Mutating a minibinder against a Nocardioides DUF3263 protein

The target was a DUF3263 domain-containing protein from Nocardioides.

Target sequence: MPPTHADSGLTDVELDMLEFERAWFKYAGAKETQVHDRFGISSVRYYQQLKALIDRPEAMAADPMLVRRLLRLRERQRLHRSTGSRSSARQDH

Starting binder sequence: DLFRRIRRNMRRRIRRFRELLRAQKESESSSSAAEKEELKKKLKEEKELLESMFEFDFLGYIEESEDPDDDMRDFVREVRRFIREIQ

This is the structural model for those sequences.
Amino acid sequence: MPPTHADSGLTDVELDMLEFERAWFKYAGAKETQVHDRFGISSVRYYQQLKALIDRPEAMAADPMLVRRLLRLRERQRLHRSTGSRSSARQDH
Amino acid sequence: DLFRRIRRNMRRRIRRFRELLRAQKESESSSSAAEKEELKKKLKEEKELLESMFEFDFLGYIEESEDPDDDMRDFVREVRRFIREIQ
């Protein structure tokens, strides 16, 4: 039940996650350590929360460019798995 | 550079997963139910982490690249092959 900001409908943590993803290149491969230090959670939990966050309309409203990019990346990977499944069922000619 | 660091981190995750898989296979003959359950949880978590890092960090990096070179393309294929292998 963390309080949300009236402007966005997101908690402070959720807003911080968006800011963190916006600037991830600054961590140069130390992202796992920064996730723990900044959010106090495991990387697994971080990505689970990130996936849930980017589905929310409040996140899209807060940073549409970032959220659209993250959704596109997730959808591209899902389509790759789905295409691979259909490809295995395809008849050779 | 950033590509080489991301690749190194991804390869470390793949290596970690293979180590856990080996430990799980060895545990069938000599480990308690609690130890087997712990290994199962670690494998699930490591798989989720590797998939998320690939999806959001590495593919995101490649998308920002205008002209991925052969090393980048090879590594995409390497990770996708591994993810299919562990499905």

Every structure and binding outcome here was computed, and none was measured.

1. The first mutant was R13F/E45Y/E64K. In the starting binder, Arg13 on helix 1 formed a salt bridge with target Glu32, while on helix 2 Glu45 rested on target Val44 and Glu64 grazed target Arg69. The mutations were predicted to weaken binding greatly, and the starting design remained the incumbent. Phe13 and Tyr45 lay against the same partners, but the salt bridge was gone, Lys64 put a positive charge beside target Arg69, and binder Ile6 lost target Trp24. Poorer charge pairing was a likely cause.

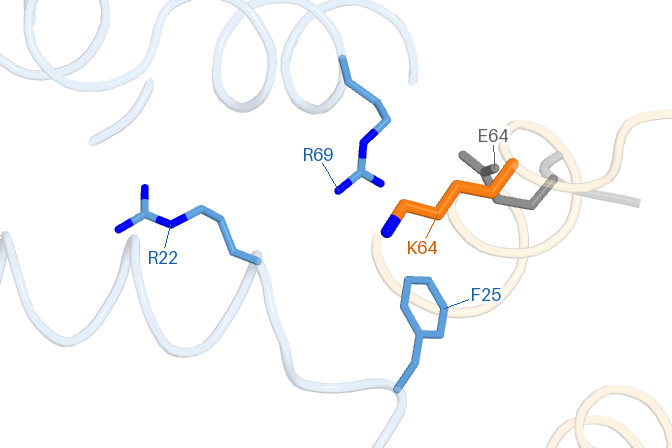
E64K beside target Arg22, Phe25 and Arg69, with the old side chain in gray, the new one in orange and target residues in blue. Dashes in these pictures mark polar contacts in a single prediction; the description keeps to bonds found in a majority of the models.

2. E45D/R84D/Q87S shortened the acid resting on target Val44 and replaced two residues near the binder's C-terminus, Arg84 and Gln87, which brushed target His80 and Arg81 respectively. Predicted affinity stayed about level with the incumbent's, and the mutations were not kept. Asp45 still reached target Val44, while Asp84 and Ser87 had no lasting partner. The faint C-terminal contacts apparently contributed little.

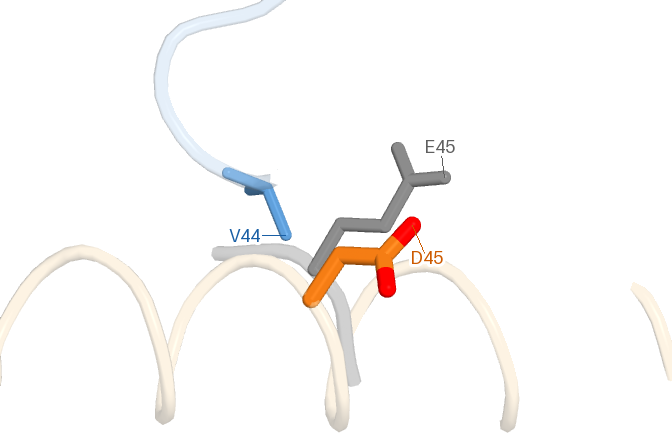
E45D beside target Val44.

3. R12K/E51F/E55T/F56M mainly altered helix 2. Binder Phe56 sat among target Tyr47, Lys51, Ile54, Leu70 and Arg74, and binder Glu55 lay along target Arg74 and Gln77. The binder's Arg12 and Glu51 only skimmed target Glu32 and Arg81. The prediction was that these mutations would compromise binding, so they were dropped. Met56 met target Tyr47, Leu50 and Lys51 but no longer Ile54, Leu70 or Arg74. Thr55 touched target Leu73 and Gln77, Phe51 leaned on target Arg81, and Lys12 had no stable contact. Methionine may have filled the pocket less well than a ring, though it was not tested alone.

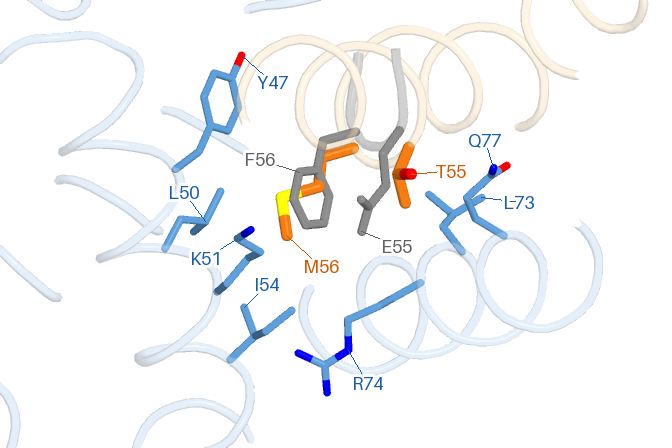
F56M and E55T among target Tyr47, Leu50, Lys51, Ile54, Leu73, Arg74 and Gln77.

4. Next came I6T/F54L/E63D. Binder Ile6 touched target Trp24, Phe54 touched target Gln77, and Glu63 lay across target Leu73 while forming salt bridges with target Arg72 and Arg76. The mutant was modelled as a weaker binder than the incumbent and was set aside. Leu54 kept its contact and Thr6 nearly lost its own. Asp63 traded the salt bridges for a backbone hydrogen bond with target Arg76, although binder Glu64 picked up target Arg72. The shorter acid and the smaller, more polar residue at position 6 probably reached their partners less well.

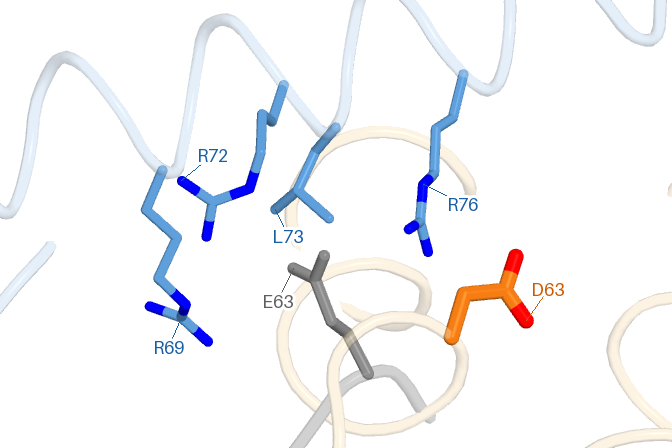
E63D with target Arg69, Arg72, Leu73 and Arg76.

5. L2F/S52D/F56Y changed binder Leu2, which touched target Ala28, and Ser52, which lay on target Tyr47 and hydrogen-bonded to target Lys51, along with the pocket residue Phe56. This form was predicted to grip the target about as tightly, and the incumbent stayed. Phe2 spread onto target Trp24 and Phe25, and Asp52 formed a salt bridge with target Lys51. Tyr56 retained target Tyr47, Lys51 and Leu70 but not Ile54 or Arg74, and binder Glu48 and Phe54 lost their contacts. Gains and losses may have cancelled.

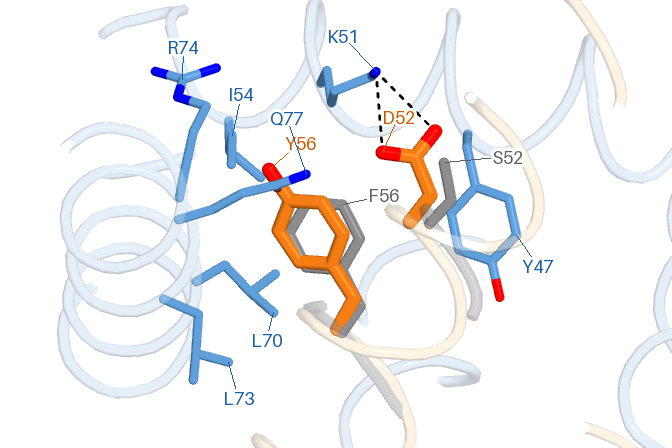
F56Y and S52D among target Tyr47, Lys51, Ile54, Leu70, Leu73, Arg74 and Gln77.

6. L2I/E55K/F56H replaced the leucine on target Ala28, the glutamate along target Arg74 and Gln77, and the phenylalanine in the pocket. Against the incumbent, it was predicted to leave a far poorer binder and was discarded. The complex could not be modelled reliably, so no new contacts could be read. On chemical grounds, lysine beside target Arg74 and a polar histidine in a largely hydrophobic pocket were both plausible liabilities.

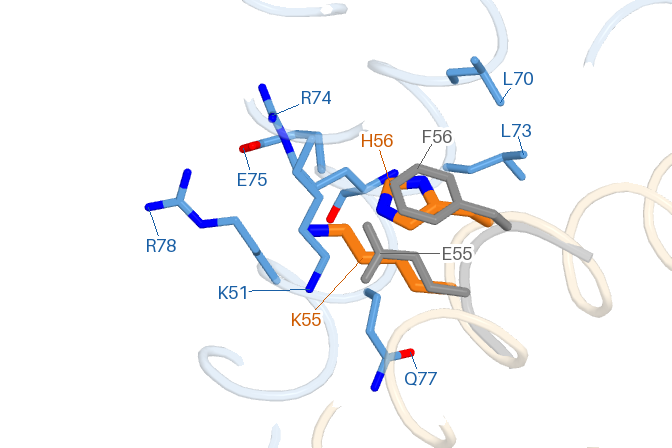
F56H and E55K laid onto the incumbent's pose, with target Lys51, Leu70, Leu73, Arg74, Glu75, Gln77 and Arg78.

7. L2A/E48R/E51K/E63K trimmed the leucine on target Ala28 and reversed three binder charges. Glu48 had hydrogen-bonded to target Gln48, Glu51 had grazed target Arg81, and Glu63 had paired with target Arg72 and Arg76. The mutations sharply weakened predicted binding and were not kept. The binder's placement was too uncertain to interpret, but repulsion from the target's arginine-rich helix was a reasonable suspicion.

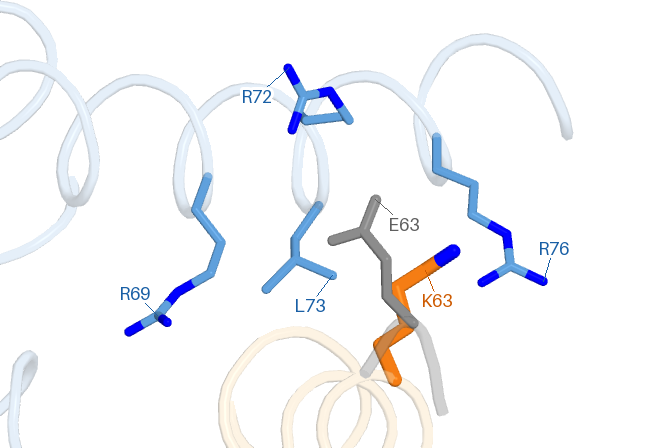
E63K with target Arg69, Arg72, Leu73 and Arg76.

8. L49F/E55D/L59F lay entirely on helix 2. Binder Leu49 nestled against target Ser43, Val44 and Tyr47, binder Glu55 ran along target Arg74 and Gln77, and binder Leu59 just reached target Leu73 and Gln77. Computed affinity sank far below that of the incumbent, which was retained. Again no trustworthy bound arrangement emerged. The larger rings may have crowded the interface, but there were no contacts to confirm this.

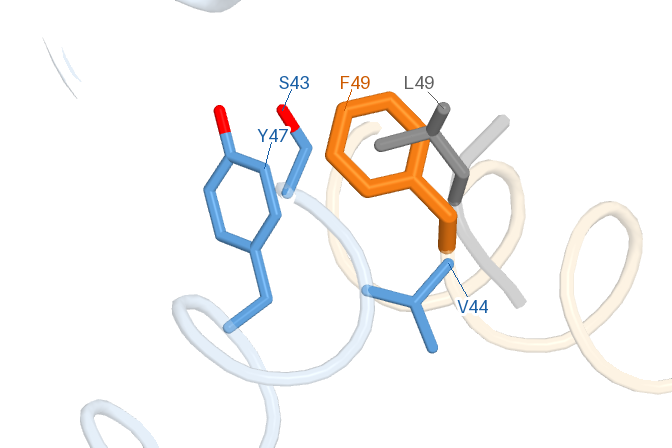
L49F laid onto the incumbent's pose, with target Ser43, Val44 and Tyr47.

9. E55V/D67R/Q87S changed the same glutamate along target Arg74 and Gln77, plus two binder loop residues: Asp67, which had no regular partner, and Gln87, which brushed target Arg81. The prediction was that these mutations would improve binding, and the mutant became the incumbent. Val55 lay against target Leu73 as well as Arg74 and Gln77. Binder Phe56 gained target Leu50, while binder Ser52 lost its hydrogen bond to target Lys51. Contacts at positions 67 and 87 were unchanged. Valine plausibly suited the nonpolar surface of the target's leucine and arginine stem, although its effect was not isolated.

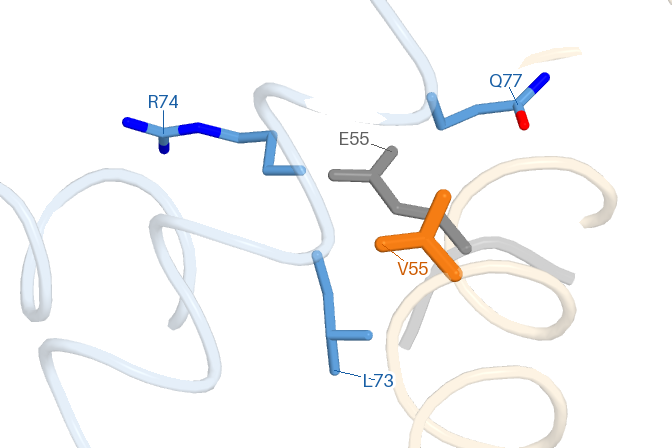
E55V with target Leu73, Arg74 and Gln77.

10. R13Q/E51R/M53F was made on the new incumbent, in which binder Arg13 and Glu51 formed salt bridges with target Glu32 and Arg81 respectively, and binder Met53 rested on target Tyr47. It was modelled as a much weaker binder and was dropped. Gln13 and Phe53 hardly reached their partners, and Arg51 faced the like charge of target Arg81. Binder Arg16 stepped in to pair with target Glu32, but this seemingly could not offset the lost salt bridges and looser packing.

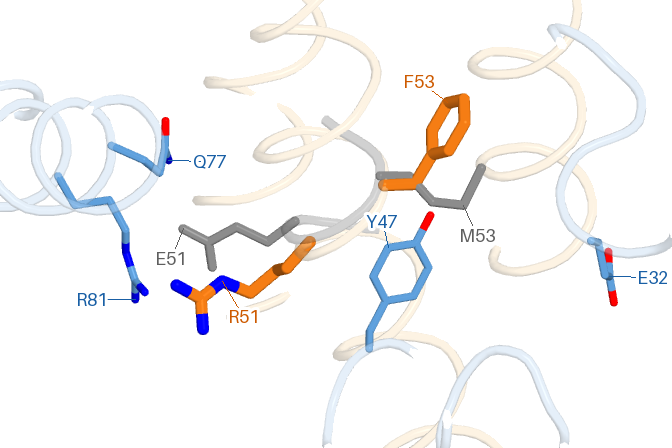
E51R and M53F with target Glu32, Tyr47, Gln77 and Arg81.

11. R5F/E48R/I83F altered each binder helix. Arg5 lay over target Ala28 and Gly29, Glu48 hydrogen-bonded to target Gln48, and Ile83 touched target Arg81. This form was predicted to grip the target less tightly, so the incumbent stood. Phe5 kept only target Gly29, and Arg48 and Phe83 made no persistent contact. Those losses probably outweighed new hydrogen bonds from binder Glu51 to target Gln77 and from binder Ser52 to target Lys51.

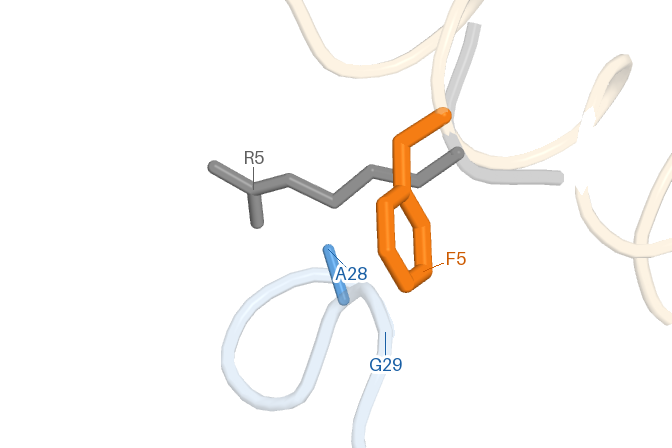
R5F beside target Ala28 and Gly29.

12. In E48M/E51P/S52T/S87F, the outgoing binder residues were Glu48, bonded to target Gln48; Glu51, paired with target Arg81; Ser52, on target Tyr47; and Ser87, grazing target Arg81. Against the incumbent, the mutations were predicted to leave a poorer binder and were not adopted. Met48 spread over target Val44, Tyr47 and Gln48, Thr52 added target Lys51, and Phe87 leaned on target Arg81. Pro51, however, had no partner, and binder Phe56 lost target Tyr47. The extra packing apparently did not repay the lost polar bonds, and proline may also have strained helix 2.

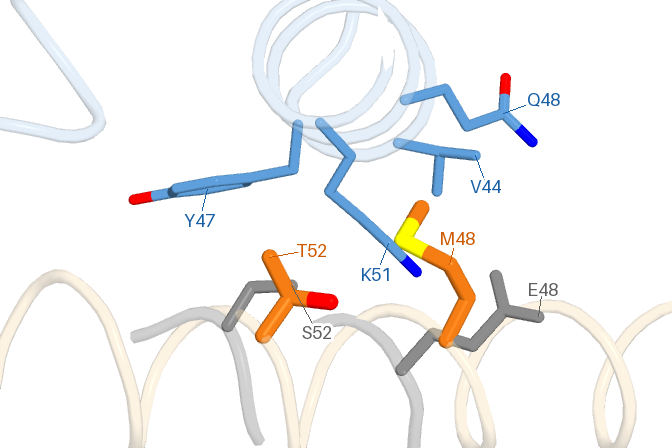
E48M and S52T with target Val44, Tyr47, Gln48 and Lys51.

13. R5Q/Q24W/R84D/E85A replaced binder Arg5, which lay over target Ala28 and Gly29, and binder Arg84, which touched target Gly84. The binder's Gln24 and Glu85 had no lasting contact. The mutations were predicted to improve binding, and all four passed into the incumbent. Gln5 sat against target Gly29 and hydrogen-bonded to its backbone, Asp84 skimmed target His80 and Arg81, and Trp24 and Ala85 stayed off the interface. The hydrogen bond may have helped, as may removing positive charge near a basic surface, though R84D had brought no evident gain in mutant 2. No single mutation could be credited.

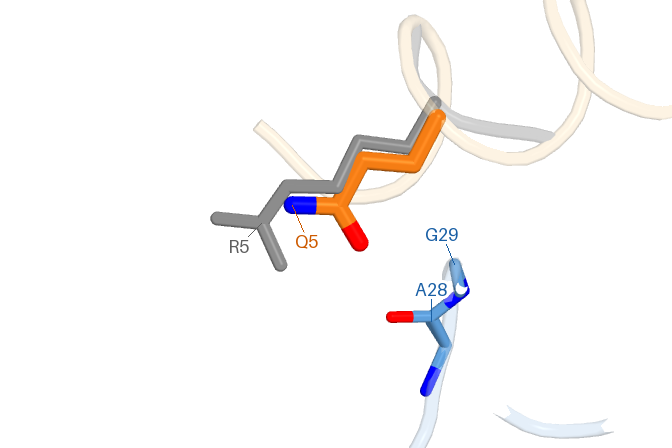
R5Q beside target Ala28 and Gly29.

14. Q5E/E51D/I83L altered binder Gln5, bonded to the backbone of target Gly29, along with binder Glu51 and Ile83, which respectively paired with and grazed target Arg81. Expected affinity fell far below the incumbent's, and the mutant was discarded. With no dependable model of the complex, contacts could not explain the drop. Still, a charged glutamate cannot donate a side-chain hydrogen bond as glutamine can, and Asp51 may have been too short for the salt bridge.

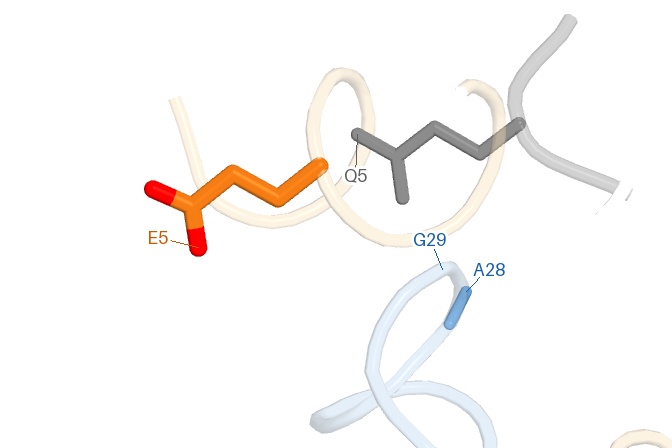
Q5E laid onto the incumbent's pose, with target Ala28 and Gly29.

15. E48G/E51D/S52A/S65V shrank the helix 2 side chains that met target Gln48, Arg81 and Tyr47, and changed binder Ser65, a loop residue without a regular partner. The prediction was that binding would be severely compromised, and the incumbent was kept. Ala52 stayed on target Tyr47, but Gly48, Asp51 and Val65 held no stable contacts. The binder shifted, losing the Gln5 hydrogen bond and the contacts of its Leu2 and Glu45. The two glutamates may have helped hold it in register, and glycine could also have loosened the helix.

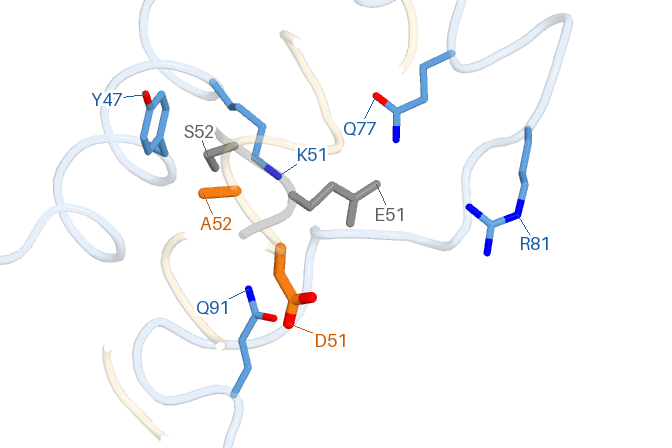
S52A and E51D with target Tyr47, Lys51, Gln77, Arg81 and Gln91.

16. R12A/E45M/L59I/R80Y followed. Binder Arg12 formed a salt bridge with target Glu32, Glu45 rested on target Val44, and Leu59 brushed target Leu73 and Gln77. On helix 3, binder Arg80 hydrogen-bonded to target Gln77 and lay against target His80. The mutant was modelled as a much weaker binder than the incumbent and was dropped. Met45, Ile59 and Tyr80 touched target Val44, Leu73 and His80 respectively, but the salt bridge and hydrogen bond were gone. Binder Phe54 also lost target Gln77, and binder Val55 lost target Arg74. Nonpolar contact again seemed a poor substitute for polar pairing.

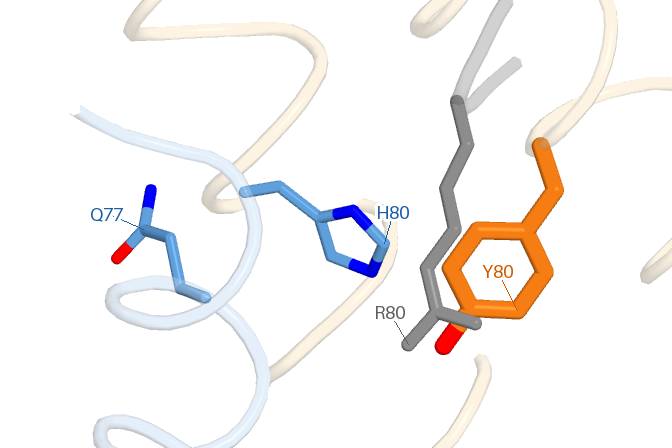
R80Y with target Gln77 and His80.

The best design overall was mutant 13, which carried E55V/D67R/Q87S and R5Q/Q24W/R84D/E85A. It was predicted to bind far better than the starting design, and its interface was modelled with confidence.

Final binder sequence: DLFRQIRRNMRRRIRRFRELLRAWKESESSSSAAEKEELKKKLKEEKELLESMFVFDFLGYIEESERPDDDMRDFVREVRRFIDAIS

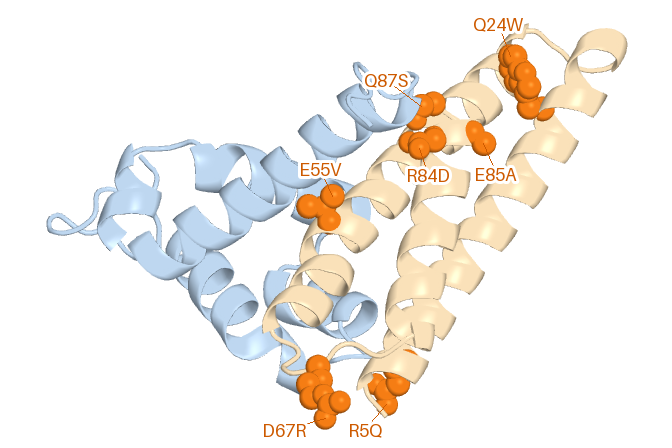
The whole final complex, with the target in pale blue, the binder in pale orange and side chains that differ from the start as orange spheres.

For this target, the predictions favored a hydrophobic center on binder helix 2. Leu49 and Met53 covered target Tyr47, and Phe56 filled the pocket lined by target Tyr47, Leu50, Lys51, Ile54, Leu70 and Arg74. Tyrosine at binder position 56 appeared tolerable, whereas methionine and histidine occurred only in poorer mutants. At position 55, valine accompanied a gain, while threonine, lysine and aspartate accompanied losses.

Around that center, the predictions favored long polar side chains matched to their partners. Binder Glu48, Glu51 and Glu64 met target Gln48, Arg81 and Arg69 respectively, and binder Glu63 bridged target Arg72 and Arg76. The binder's Arg12 and Arg13 paired with target Glu32, its Gln5 bonded to the backbone of target Gly29, and its Arg80 bonded to target Gln77. Binder Asp57, never mutated, engaged target Lys31 and Tyr47.

Because every mutant combined several mutations, the preferences at single positions remained inferences. With that caution, the predictions argued against positive charge at binder positions 48, 51, 55, 63 and 64, shortened acids at 51 and 63, bulky rings at 49, 53 and 59, proline or glycine within helix 2, and trading a salt bridge or hydrogen bond for packing alone.